A proline, set in a loop among charged neighbours, is the most distinctive residue of this site on a flavin reductase from Chloroflexota. The binder is a helical minibinder of 89 residues. All structures and changes in binding described here are predicted, not measured.

Target sequence: MIMPDTPSERPFDSRDFRNALGRFATGVTIVTTEYDGETRGMTCNGFMSVSLEPPLIVISVAHTATIHDMLAEGRYYGVSILSSAQEHLSNHFAGRPIDDLDDPFIRINDVPLIKDCAVYLIAKVVDAHPAGDHTLFIGEVEYLQYSDDDTPLLFYAGKYAGLAKE

Starting binder: SEDEKELRELLREGAEIFLSYVRREKEKLSYEKLVREGVDFVWAFIDHESGGLGFGNLEIEAKERIQKFLKENPNASFEEIAEFLKSLV

Each variant is compared with the parent sequence, the best design so far, and its mutation is carried forward only where stated.

Problem: The binder's loop residue G52 makes a backbone hydrogen bond to target H134. How would G52→T change the binder's engagement with the target?

Solution: It weakens predicted engagement. The variant cannot be placed reliably on the target, so its contacts are unknown. The loop may need a backbone shape that glycine adopts easily and branched threonine resists.

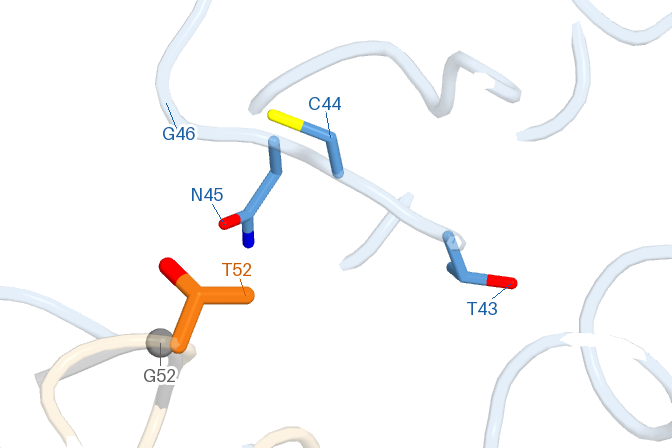
G52→T near target T43, C44, N45 and G46, with the old residue gray, the new one orange and the target's residues blue. These views use one predicted model apiece and draw its polar contacts as dashes; some don't hold up in repeat predictions, and the text doesn't count them.

Problem: F45, in the binder's second helix, rests against target G95 and R96. Does F45→Y improve binding, or is it a liability?

Solution: Neither; it is predicted to be neutral. Tyrosine keeps both contacts, although binder E13 loses its salt bridge to target R96. The shared ring probably does the work, with little help from the hydroxyl.

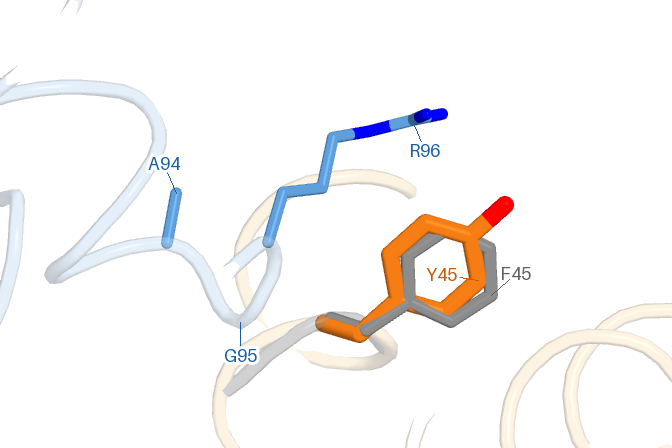
F45→Y beside target A94, G95 and R96.

Problem: R24, in the binder's first helix, lies against target D99 and forms a salt bridge with it. Is binding enhanced in the R24→K variant?

Solution: No, modelled binding is essentially unaltered. Lysine makes the same contacts, suggesting that either long, positive side chain suits this aspartate.

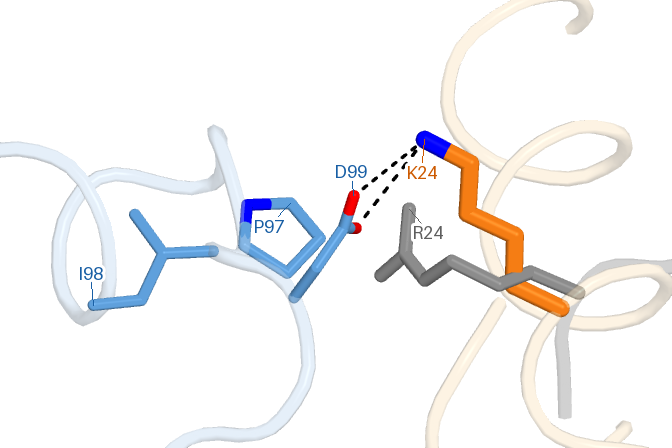
R24→K beside target P97, I98 and D99.

Problem: E61, in the binder's third helix, has no consistent contact with the target. What does E61→F do to affinity?

Solution: It leaves predicted affinity alone. Phenylalanine finds no partner either, which probably explains why so different a side chain matters so little. Binder I60 loses touch with target T64 at no apparent cost.

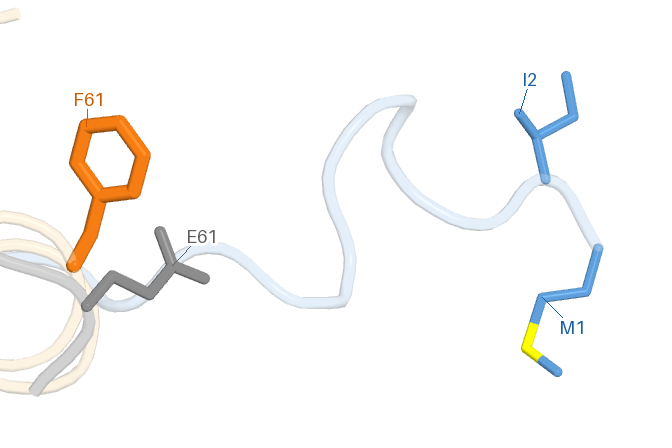
E61→F with target M1 and I2.

Problem: N57, also in the binder's third helix, makes no lasting target contact. Were the binder to carry N57→M, how would it fare relative to the parent sequence?

Solution: It is expected to be on par. Methionine also stays unengaged, so its hydrophobic side chain presumably has nothing to bury against.

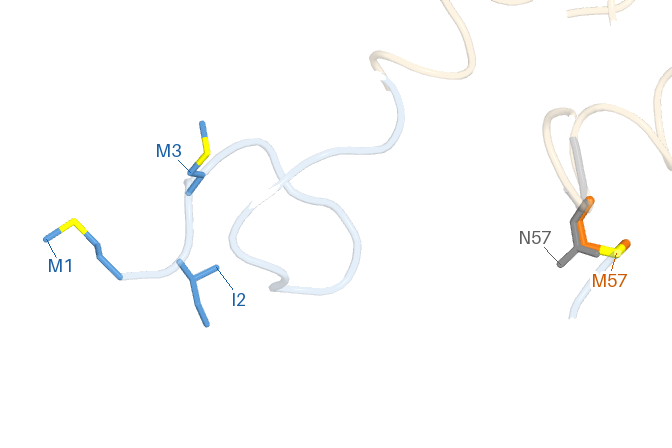
N57→M with target M1, I2 and M3.

Problem: F41, in the binder's second helix, sits against target H92, G95 and P97. Is binding diminished in the F41→N variant?

Solution: No; predicted binding is enhanced, and this variant becomes the parent sequence. Asparagine keeps target G95 and P97 but gives up H92. Among other shifts, binder K28 gains a salt bridge to target D99, and binder F45 leaves target G95. A smaller, polar side chain may let this loop settle better against the binder.

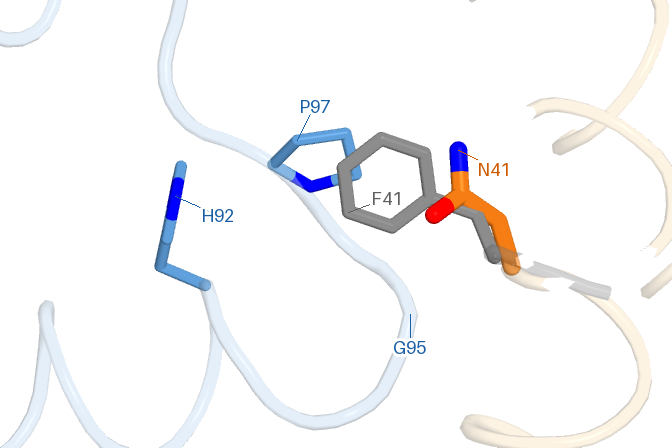
F41→N beside target H92, G95 and P97.

Problem: S50, in the binder's second helix, only grazes target R18. How would S50→W change engagement?

Solution: Computed engagement is about unchanged. Tryptophan lies against target R15 and R18, but binder D3 and E6 lose their salt bridges to R18, with E6 turning to R15. The gains and losses plausibly cancel.

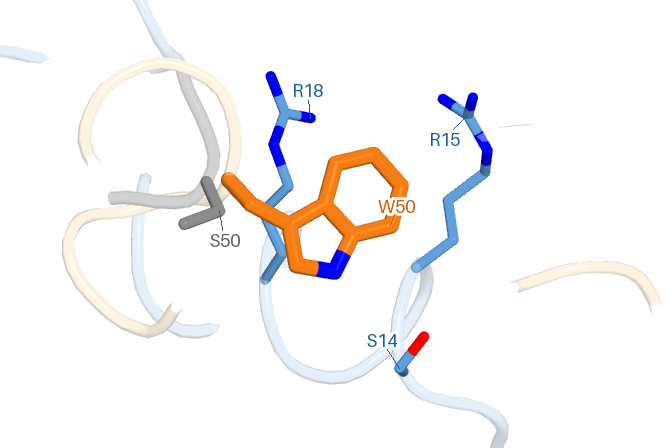
S50→W beside target S14, R15 and R18.

Problem: H48, in the binder's second helix, touches target A94, F155 and Y160, and hydrogen-bonds to that tyrosine. Does H48→F improve binding, or is it a liability?

Solution: It improves predicted binding and joins N41 in the parent sequence. Phenylalanine gives up the hydrogen bond, keeps those neighbours and also reaches target T43. This largely hydrophobic, aromatic patch seems to prefer a nonpolar ring, which is easier than histidine to remove from water.

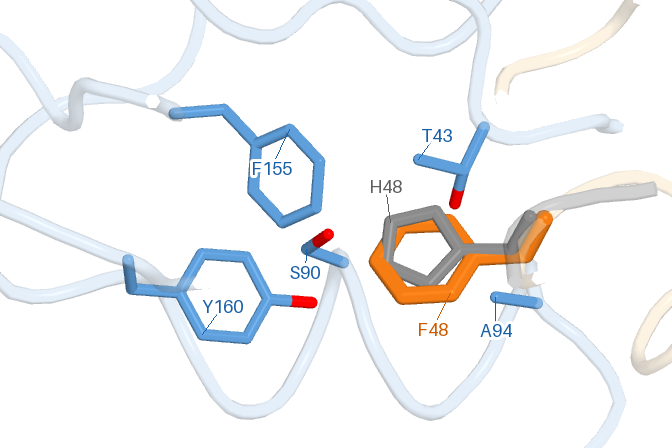
H48→F among target T43, S90, A94, F155 and Y160.

Problem: R23, in the binder's first helix, has no regular partner on the target. Is binding enhanced by R23→K?

Solution: No, it is predicted to be essentially unaltered. Lysine likewise stays out of the interface and preserves the charge, so the target probably meets much the same surface.

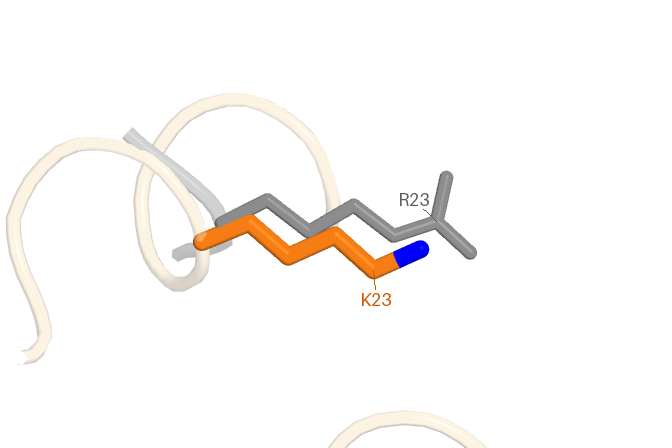
R23→K, with no target residue close enough to draw.

Problem: Y21, in the binder's first helix, leans on target P97. What does Y21→H do to affinity?

Solution: It reduces predicted affinity. Histidine only brushes the proline, and a new contact there from binder R24 apparently fails to compensate. Aromatic faces stack well on proline, and the larger tyrosine ring probably covers it better.

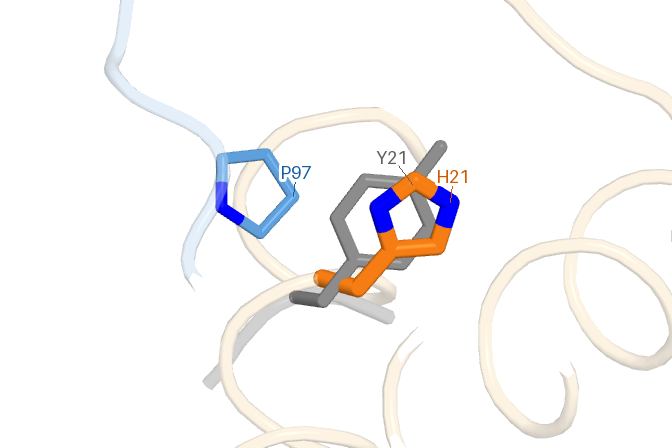
Y21→H beside target P97.

Problem: N41, in the binder's second helix, meets target G95 and P97. How would a binder carrying N41→S fare relative to the parent sequence?

Solution: It is predicted to fare far worse. Serine touches target G95 but no longer P97, and a new salt bridge from binder E37 to target R40 does not rescue it. Serine is probably too short, so shrinking this side chain helps only up to a point.

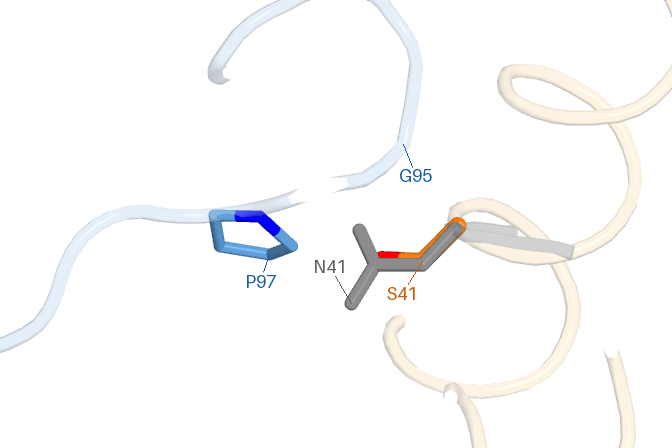
N41→S beside target G95 and P97.

Problem: Y31, in the binder's second helix, makes no persistent target contact. Is binding diminished in the Y31→R variant?

Solution: No, modelled binding is undiminished, and no stronger either. Arginine also finds no partner, suggesting that its added charge is too remote to matter.

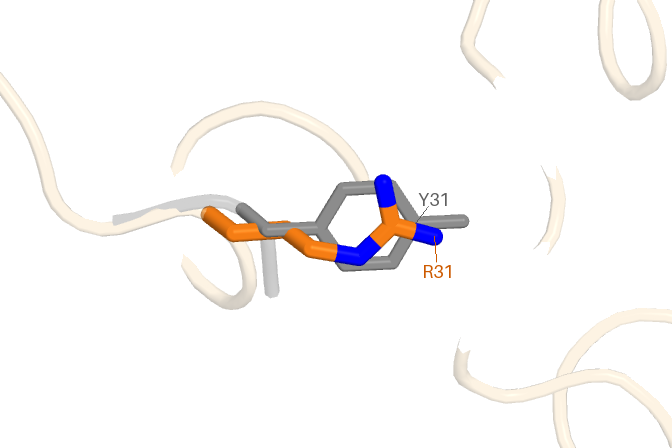
Y31→R, with no target residue near enough to show.

Problem: The binder's loop residue F55 lies against target R18. How would F55→D change engagement?

Solution: It greatly weakens predicted engagement. Aspartate forms a salt bridge with target R18, but binder D3 loses its own bridge to that arginine. The mutation may simply exchange one ion pair for another while sacrificing an aromatic face well suited to arginine's flat, charged end.

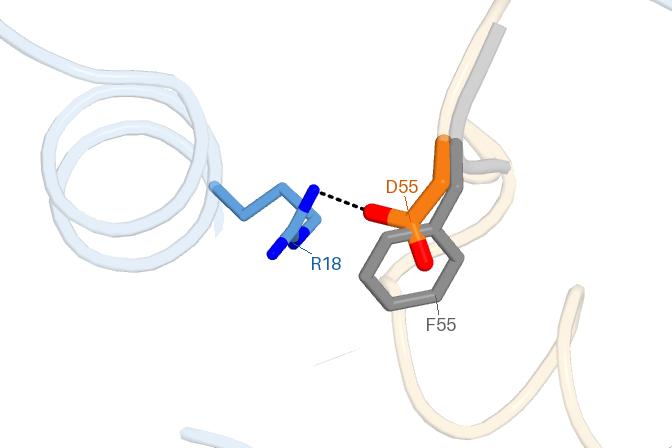
F55→D beside target R18.

Problem: Binder N41 sits against G95 and P97 in the target's loop. Does N41→T improve binding, or is it a liability?

Solution: It is a predicted liability. Threonine keeps both contacts, but binder I17 and Y21 lose their hold on target R96 and P97, respectively, while new salt bridges form elsewhere. Branching close to the backbone may shift the loop away from the binder's first helix, making shape important here as well as size.

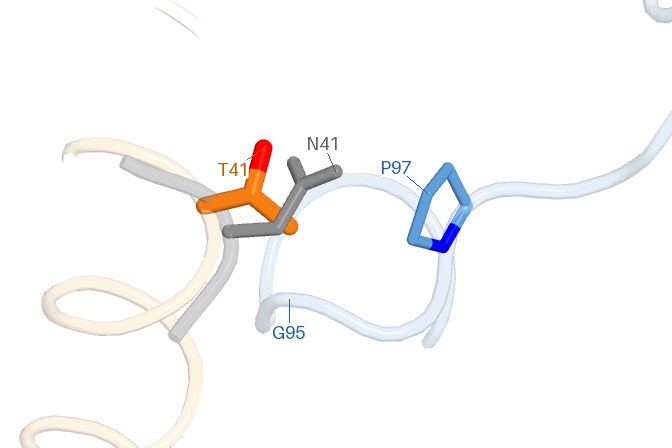
N41→T beside target G95 and P97.

Problem: E6, in the binder's first helix, forms a salt bridge with target R18. Is binding enhanced by E6→P?

Solution: No, computed binding is essentially unaltered. Proline makes no stable contact, and binder E2 moves from target R15 to D13 and S14. Proline usually disrupts helices, but this near the chain's start the binder may be able to adjust.

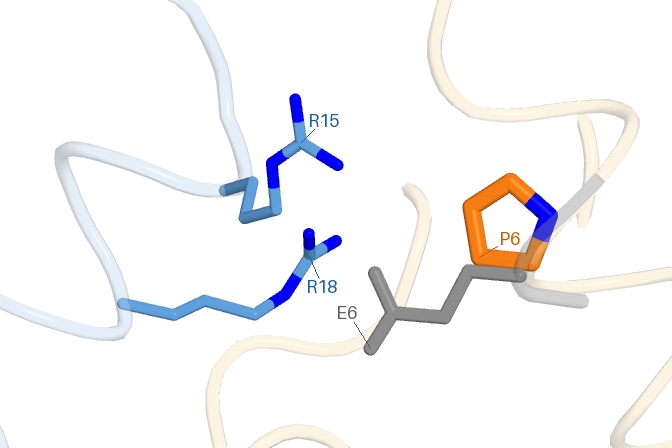
E6→P with target R15 and R18.

Problem: W43, in the binder's second helix, has no sustained contact with the target. What does W43→F do to affinity?

Solution: It raises predicted affinity, and the mutation enters the parent sequence. Phenylalanine just skims target T64, and binder E6 gains a salt bridge to target R15. These contacts hardly explain the result; the smaller ring may help the binder's own helices fit together.

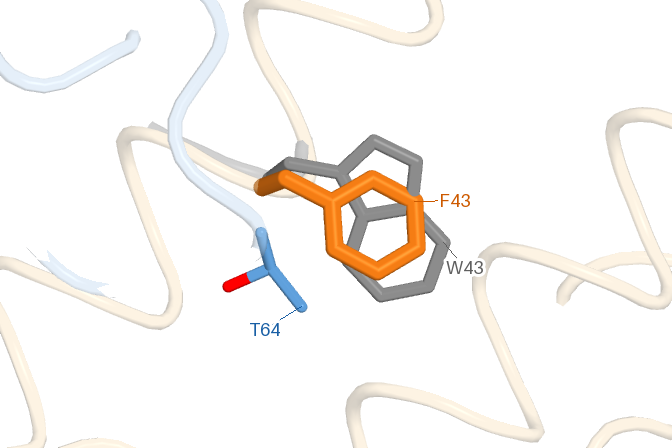
W43→F with target T64.

Problem: D40, in the binder's second helix, forms a salt bridge with target R40 and both touches and hydrogen-bonds to target T66. Were the binder to carry D40→Y, how would it fare?

Solution: It is expected to do worse than the parent sequence. Tyrosine touches both residues but makes neither polar bond. Binder E37 pairs with target R40 instead, apparently without replacing an acid placed to serve both partners.

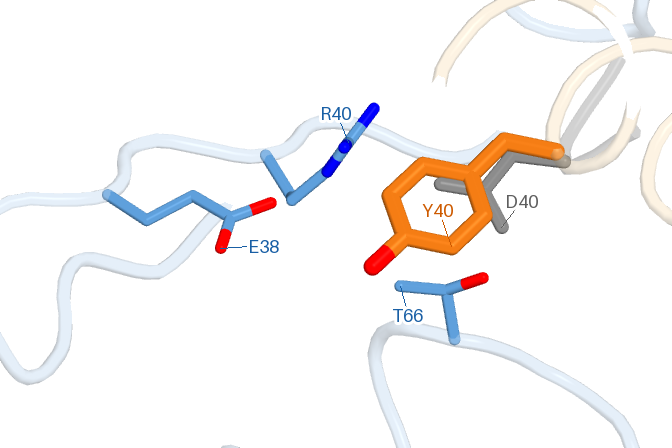
D40→Y beside target E38, R40 and T66.

The best design overall carries F41→N + W43→F + H48→F. It is predicted to bind far better than the starting binder, and its interface is modelled with confidence.

Final sequence: SEDEKELRELLREGAEIFLSYVRREKEKLSYEKLVREGVDNVFAFIDFESGGLGFGNLEIEAKERIQKFLKENPNASFEEIAEFLKSLV

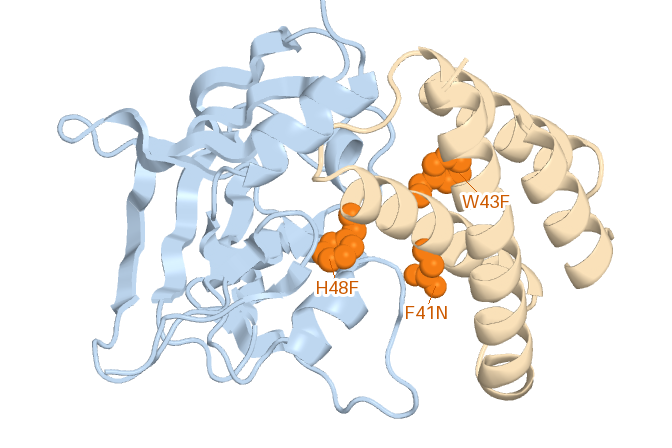
The final complex, with the target pale blue, the binder pale orange and the side chains that differ from the start as orange spheres.

The predictions favor a binder whose second helix places a nonpolar ring, F48, against target T43, A94, F155 and Y160, and an acid, D40, by target R40 and T66. At binder position 41, facing target G95 and P97, asparagine does better than bulky phenylalanine, branched threonine or short serine. The same target loop favors tyrosine over histidine at binder position 21 and accepts arginine or lysine at 24 and phenylalanine or tyrosine at 45. At binder position 43, phenylalanine is preferred to tryptophan for uncertain reasons.

In the binder's loop, the predictions favor keeping G52 by target H134 and the ring of F55 on target R18. They argue against trading that ring for a salt bridge, or the polar bonds of binder D40 for bulk, and show no gain from the mutations tried at binder positions 23, 31, 57 and 61, which remain outside the interface.